Designing a nanobody against a Halalkalicoccus DUF7344 protein

The target was a DUF7344 domain-containing protein from Halalkalicoccus. Its site was a helical patch mixing charged, aliphatic and aromatic side chains, and the binder was a 112-residue nanobody.

Target sequence: MSERSAPLDADGPNPDQHPASAPLDRVFDILATEYRRQVVVRLDRETGTLPFETLVTSVTAMRTGLEPAALEETDREPTRIALYHSHLPKLVDTGVVEFDRETGTVAPGPRLDVVAASLEAVEKLHAS

Starting nanobody: EVQLVESGGGLVQAGGSLRLSCVASGITLKDRSVAWYRQPPGNERDWVATIYLESTYYADSVKGRFTVSRDNAKNTLYLQMNSLEPEDTATYYCWDMKTQIWGQGTLVTVSS

A model of the two together, with the target as the first chain:
Amino acid sequence: MSERSAPLDADGPNPDQHPASAPLDRVFDILATEYRRQVVVRLDRETGTLPFETLVTSVTAMRTGLEPAALEETDREPTRIALYHSHLPKLVDTGVVEFDRETGTVAPGPRLDVVAASLEAVEKLHAS
Amino acid sequence: EVQLVESGGGLVQAGGSLRLSCVASGITLKDRSVAWYRQPPGNERDWVATIYLESTYYADSVKGRFTVSRDNAKNTLYLQMNSLEPEDTATYYCWDMKTQIWGQGTLVTVSS
Repeated sequence: MSERSAPLDADGPNPDQHPASAPLDRVFDILATEYRRQVVVRLDRETGTLPFETLVTSVTAMRTGLEPAALEETDREPTRIALYHSHLPKLVDTGVVEFDRETGTVAPGPRLDVVAASLEAVEKLHAS
Repeated sequence: EVQLVESGGGLVQAGGSLRLSCVASGITLKDRSVAWYRQPPGNERDWVATIYLESTYYADSVKGRFTVSRDNAKNTLYLQMNSLEPEDTATYYCWDMKTQIWGQGTLVTVSS
């Protein structure tokens, strides 16, 4: 969406007056893409930092159904591209993930637990 | 020594087109993930497009207007920019994912 030219006043589409609150639309947008869901699932198990390349391997294994040891660089590279350029930046911007490009590490952000719980709830309802 | 050298930047009117080139030396682009980024004045670098093998990937802001391609015989990455807008004004950089090396950049200015 283009940048809103009208002011983002406190009375906008969000009924709450919390200027930094994460509306439900943001949670759904985060979870709308399989890549982002897979990142959330993988990092939900972490309390500290994880090498970016370990995340790439884990998500690639989820997507291909292959064991990590069977993955080739041609399997990993599409995932690496998608995470590095698109999905991790969005997850960082929304507070779900922390990504340090200099050290090549990722970690759960402040909102990961809430988003992961939301995903689990939706998946539980879908399965039932 | 790995080097990436961008060229083709310049001044163009809104609605116009421009093609950027990035010539690589010290690496072979054929099997690599290589990307275009841009840095608007006073802002951070934003991802624009990536090519890997036969697949291309684009930021939402440029999808449908920009096309990334590669000429393996010339070891050159291209960015075809159509329907340019003043918001596309930036220094454009070529970037190699494996080495994480940047080019020096080429300035694109889109006048209204």

Residues are numbered sequentially along each chain, not by an antibody scheme. At the start, nanobody S33 in CDR1 hydrogen-bonded to target E77, while T50, Y52 and Y57 in CDR2 lay against target I81. Target H85 formed hydrogen bonds with nanobody Y37 and T50 and rested against W47. From CDR3, W95 and M97 covered target Y84 and H85.

Each design applied one or more swaps to the template, meaning the best nanobody so far. All structures and binding effects here were computed, and only experiments could confirm them.

1. L53K in CDR2 was predicted to weaken binding. The leucine had only grazed target T74, and the lysine variant could not be placed reliably, so the contacts did not explain the loss. The starting nanobody remained the template.

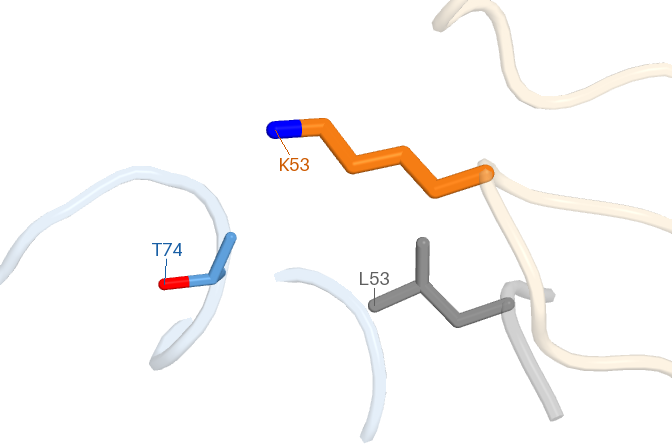
L53K beside target T74, with the old side chain gray, the new one orange and target residues blue. These views use one predicted model apiece and draw its polar contacts as dashes; a bond that most other predictions lack is treated as absent in the text.

2. R32N/S33D/Y52F/T99H was expected to reduce affinity greatly. Nanobody S33 and Y52 had both touched target E77, whereas R32 and T99 had no lasting contacts. Aspartate at 33 may have repelled E77, but no dependable complex emerged, and no single swap could be blamed.

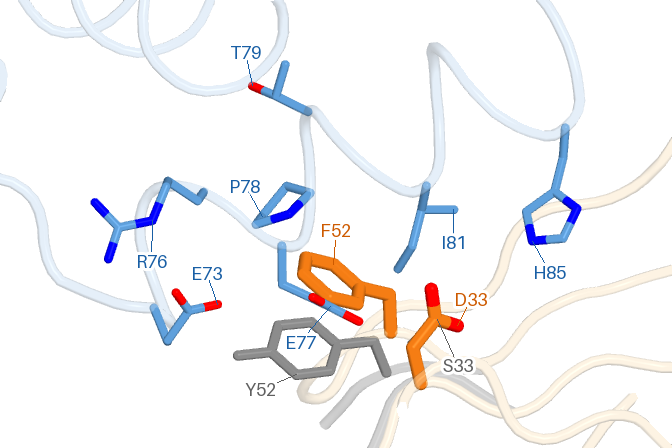
Y52F and S33D overlaid on the template's pose, near target E77, I81 and H85.

3. Y52F/L53E/Y57E/W95F gave a far poorer predicted binder. It replaced the Y57 ring on target I81 with a charge and shrank the ring covering target Y84 and H85. Lost nonpolar packing was a plausible cause, although the new arrangement was uncertain.

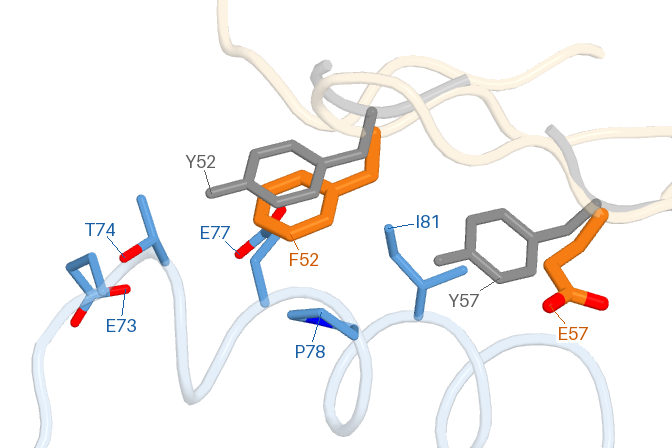
Y52F and Y57E laid onto the template's pose, with target E77, P78 and I81.

4. S33E/Y52V/S55H/M97Y was predicted to strengthen binding. Position 33 traded its hydrogen bond to target E77 for a salt bridge with R80 and packing against I81. Nanobody H55 and the unchanged Y57 now hydrogen-bonded to E77, which the smaller V52 still touched. Y97 kept only target Y84 among the methionine's former partners. Better pairing with the site's charges may have helped, but the credit belonged to the whole set, which was carried forward.

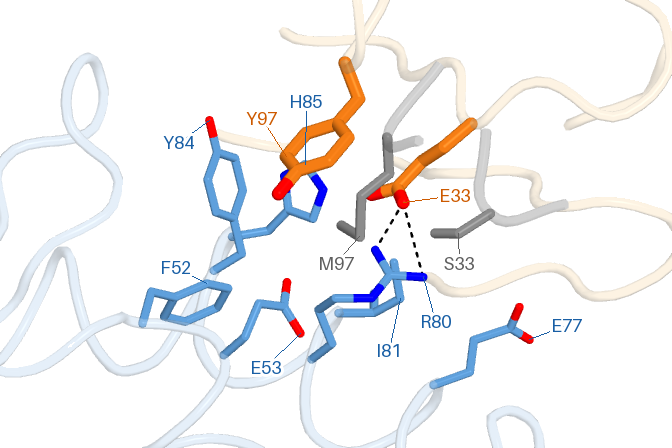
M97Y and S33E among target E77, R80, I81, Y84 and H85.

5. With V34Q/Y97M, predicted binding was stronger. Neither residue at 34 held a steady contact, and both residues at 97 lay against target Y84, so local contacts offered little explanation. The nanobody did shift: E33 now hydrogen-bonded to target H85 while keeping its salt bridge with R80. This design became the template.

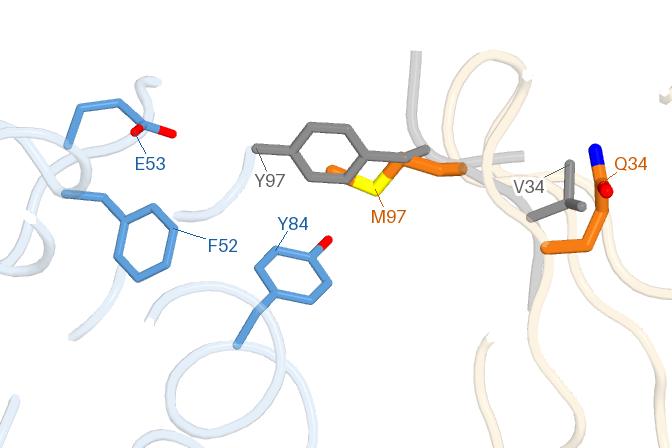
Y97M and V34Q with target F52, E53 and Y84.

6. E33S/V52Y, restoring two starting residues, was expected to hurt binding badly. In a shifted complex, nanobody Y52 kept contact with target E77 and gained a hydrogen bond to E73, but S33 held neither R80 nor H85. The new bond apparently could not make up for the glutamate's lost interactions.

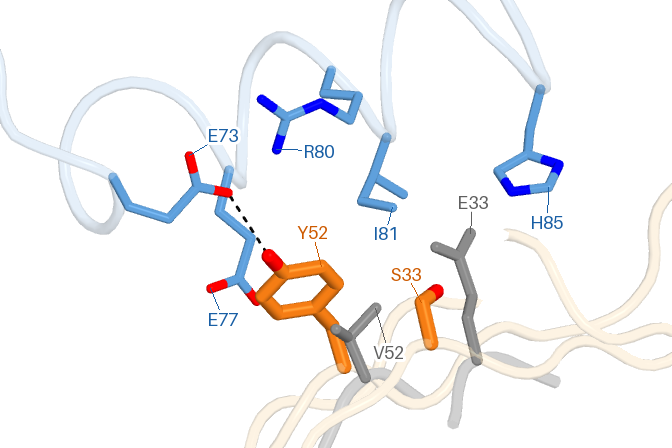
V52Y and E33S near target E73, E77, R80 and H85.

7. E33L alone was predicted to weaken binding sharply. Leucine offered similar bulk but could form neither the salt bridge with target R80 nor the hydrogen bond to H85, and no convincing binding mode remained. Filling the space seemed insufficient at this polar spot.

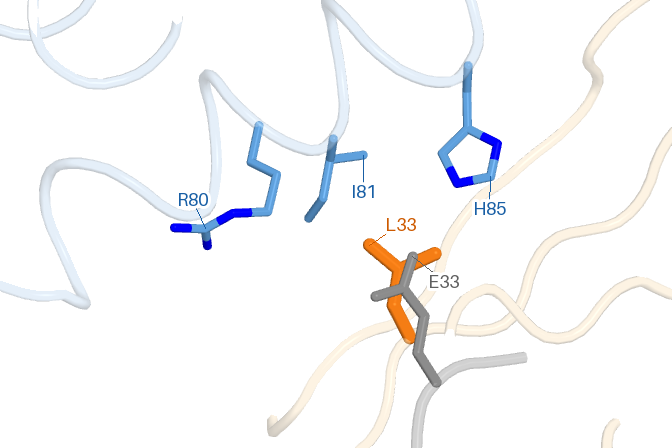
E33L beside target R80, I81 and H85.

8. A35R made a much poorer predicted binder. The alanine had sat just within reach of target H85. A long, positive arginine probably crowded the nanobody residues surrounding that histidine, though the model was too uncertain to show this.

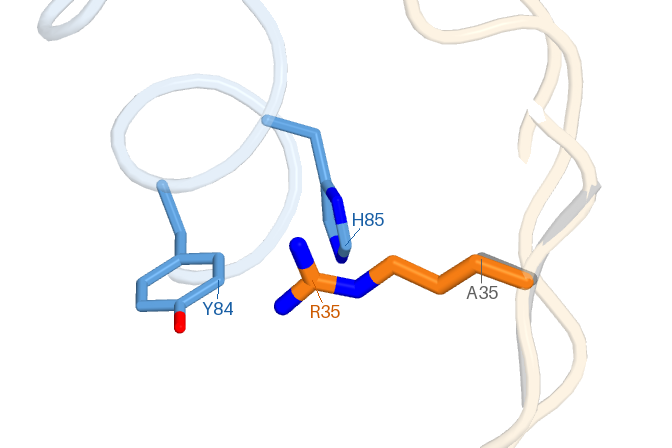
A35R superimposed on the template's pose, near target Y84 and H85.

9. For R32H/E33S/V52Y/H55S, predicted binding was far weaker. The design repeated the swaps of design 6 and also removed the H55 ring that had hydrogen-bonded to target E77, while R32 had no steady contact to lose. No reliable complex resulted, and the separate value of H55 stayed unknown.

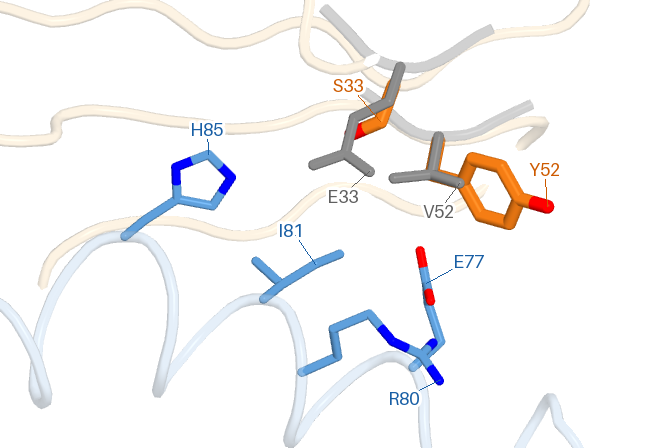
V52Y and E33S with target E77, R80, I81 and H85.

10. E33D was expected to reduce affinity severely. Aspartate kept the negative charge on a side chain one methylene shorter, yet the nanobody lost its well-defined placement. This suggested that engaging target R80 and H85 took glutamate's reach, and that charge alone was not enough.

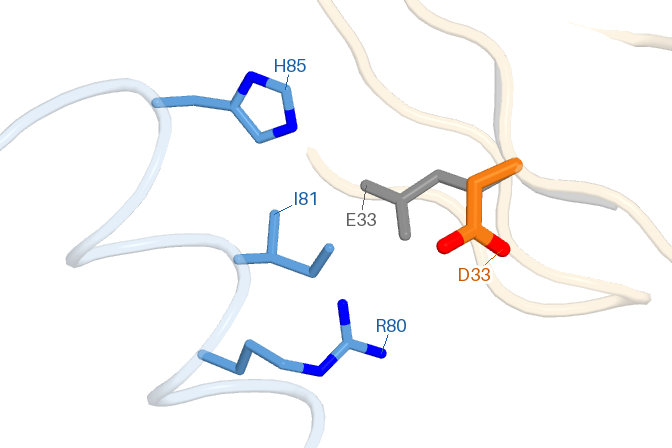
E33D overlaid on the template's pose, beside target R80, I81 and H85.

11. E33D/W95F was predicted to weaken binding greatly. Besides shortening the acid, it offered a smaller ring to target Y84 and H85, and the bound arrangement was unresolved. Since E33D alone had been so costly, this said little about phenylalanine at 95.

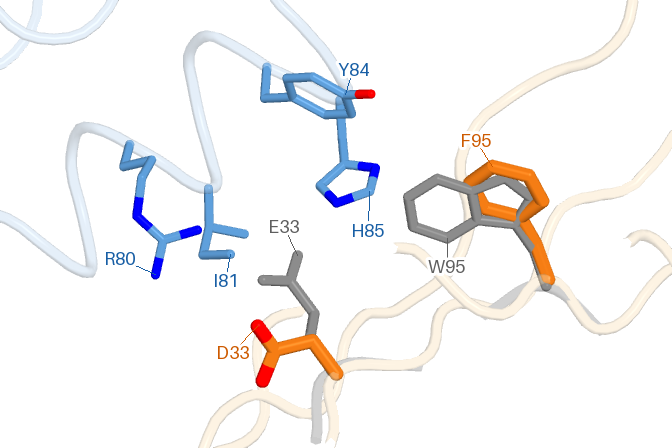
E33D and W95F laid onto the template's pose, with target R80, Y84 and H85.

12. Y57F was expected to hurt binding considerably. The tyrosine had lain across target E77, P78 and I81 and hydrogen-bonded to E77. Phenylalanine lacked only the hydroxyl, yet gave no trustworthy complex, pointing to that hydrogen bond as an important anchor.

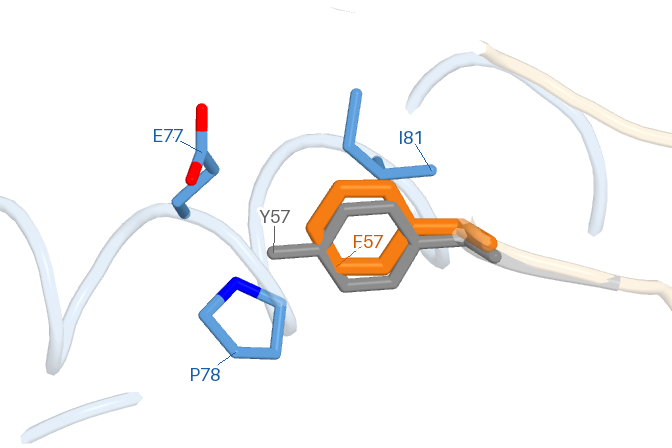
Y57F beside target E77, P78 and I81.

13. With Y57L, predicted binding was much weaker. Leucine was hydrophobic but supplied neither a hydroxyl for target E77 nor a flat ring for P78 and I81. Its placement was uncertain, but the outcome agreed with design 12: nonpolar contact alone seemed inadequate.

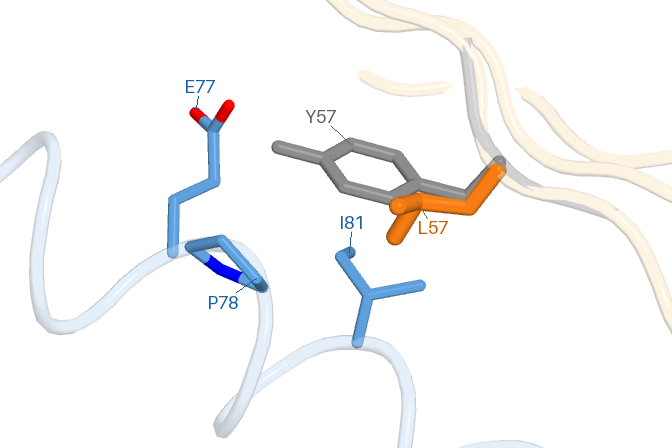
Y57L superimposed on the template's pose, near target E77, P78 and I81.

14. E33T/Q100V produced a far poorer predicted binder, with no settled binding mode. Nanobody Q100 had merely brushed target Y84. The likelier cause was the short, neutral threonine, which was ill suited to replace glutamate's links to target R80 and H85.

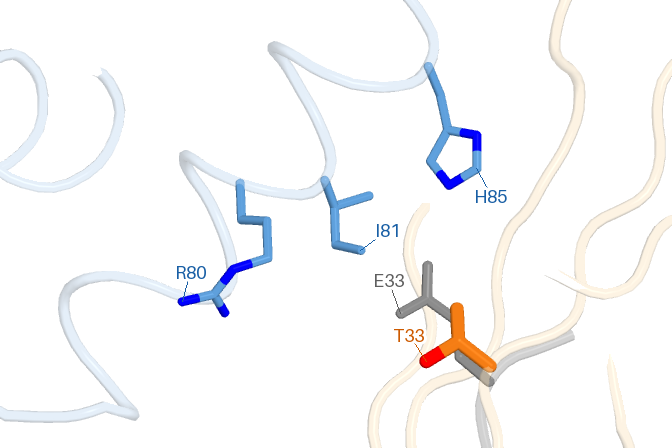
E33T near target R80, I81 and H85.

15. E33A/Y57T was expected to reduce affinity steeply. It removed both the carboxylate that met target R80 and H85 and the tyrosine that met E77, P78 and I81. The complex could not be modelled reliably, and either loss might have sufficed.

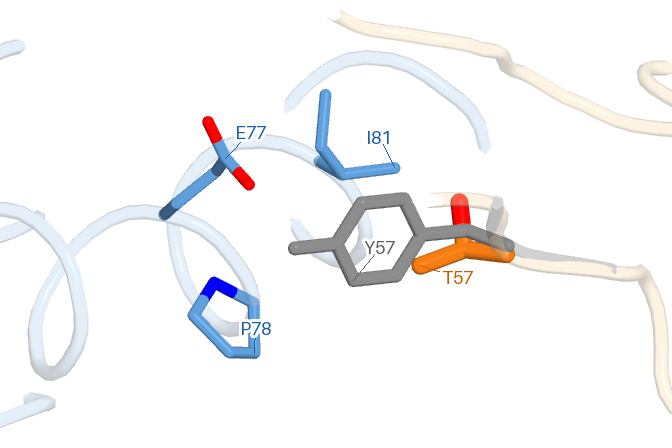
Y57T overlaid on the template's pose, with target E77, P78 and I81.

16. E33Y/H55K was predicted to weaken binding markedly. Lysine could in principle have paired with target E77, the histidine's former partner, but no credible complex supported this. A bulky, uncharged tyrosine probably fitted poorly by target R80 and H85, although the two effects were not separated.

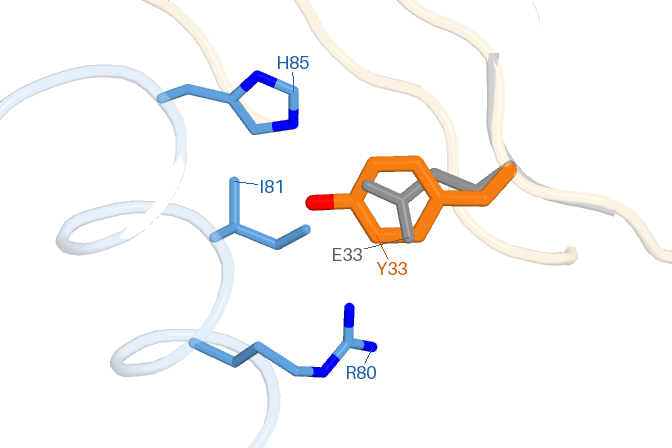
E33Y with target R80, I81 and H85.

17. L53K, applied to the template from design 5, was expected to enhance affinity. Neither leucine nor lysine touched the target steadily, so direct contacts did not explain the gain. The nanobody shifted, and E33 kept its hydrogen bond to target H85 but no longer showed the salt bridge with R80. The same swap had been unfavorable in design 1, suggesting that its effect depended on the surrounding sequence. This design became the template.

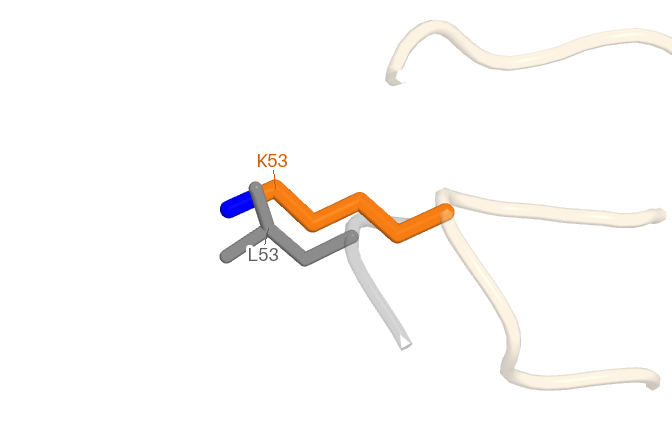
L53K, with no target residue close enough to be drawn.

18. For E33P/T50Y/Y57S/Q100Y, predicted binding was far weaker. Proline removed the group at 33 that bonded to target H85, tyrosine enlarged the compact T50 beside target I81 and H85, and serine gave up the Y57 ring. Q100 had only skimmed target Y84. With no dependable structure, the loss could not be divided among the swaps, and the template stayed unchanged.

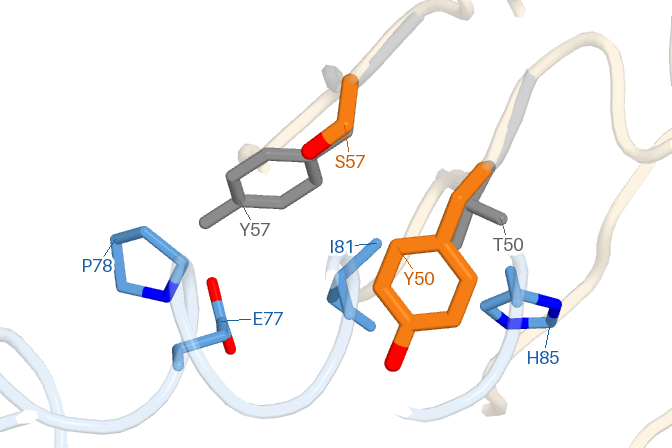
Y57S and T50Y laid onto the template's pose, near target E77, P78, I81 and H85.

The best overall was design 17, a far better predicted binder than the start, with a confidently modelled interface. It carried S33E/V34Q/Y52V/L53K/S55H, position 97 having returned to methionine.

Final nanobody: EVQLVESGGGLVQAGGSLRLSCVASGITLKDREQAWYRQPPGNERDWVATIVKEHTYYADSVKGRFTVSRDNAKNTLYLQMNSLEPEDTATYYCWDMKTQIWGQGTLVTVSS

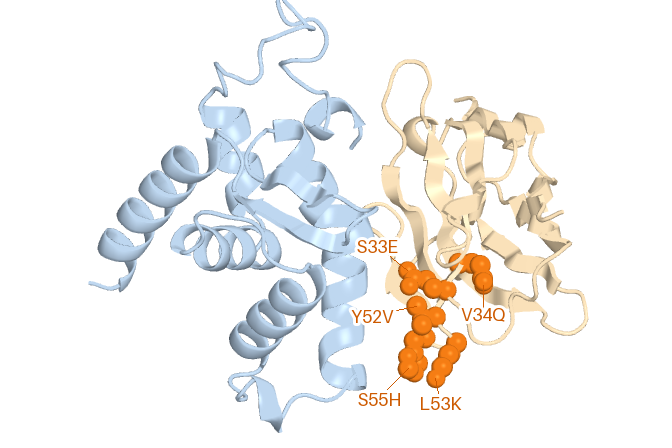
The whole final complex, with the target pale blue, the nanobody pale orange and side chains that differ from the start as orange spheres.

The predictions favored well-placed hydrogen bonds to target H85 and E77, supported by packing around I81 and Y84. The clearest preferences were at nanobody positions 33 and 57. Position 33 called for glutamate, long enough to reach target H85 and, in some poses, R80. Position 57 called for tyrosine, with a hydroxyl for target E77 and a ring for P78 and I81.

In the final model, nanobody Y37 and T50 also hydrogen-bonded to target H85, and H55 to target E77. Nanobody W47 and V52 provided nonpolar cover for target I81, as W95 and M97 did for Y84, though none of these supporting positions was tested alone. Q34 and K53 came with predicted gains despite lacking steady contacts, and framework E44 sat near the like-charged target D93, an untested possible liability. The predictions argued against shortening or neutralizing nanobody E33, removing the hydroxyl of Y57, or putting a large charged residue such as arginine at 35, beside target H85.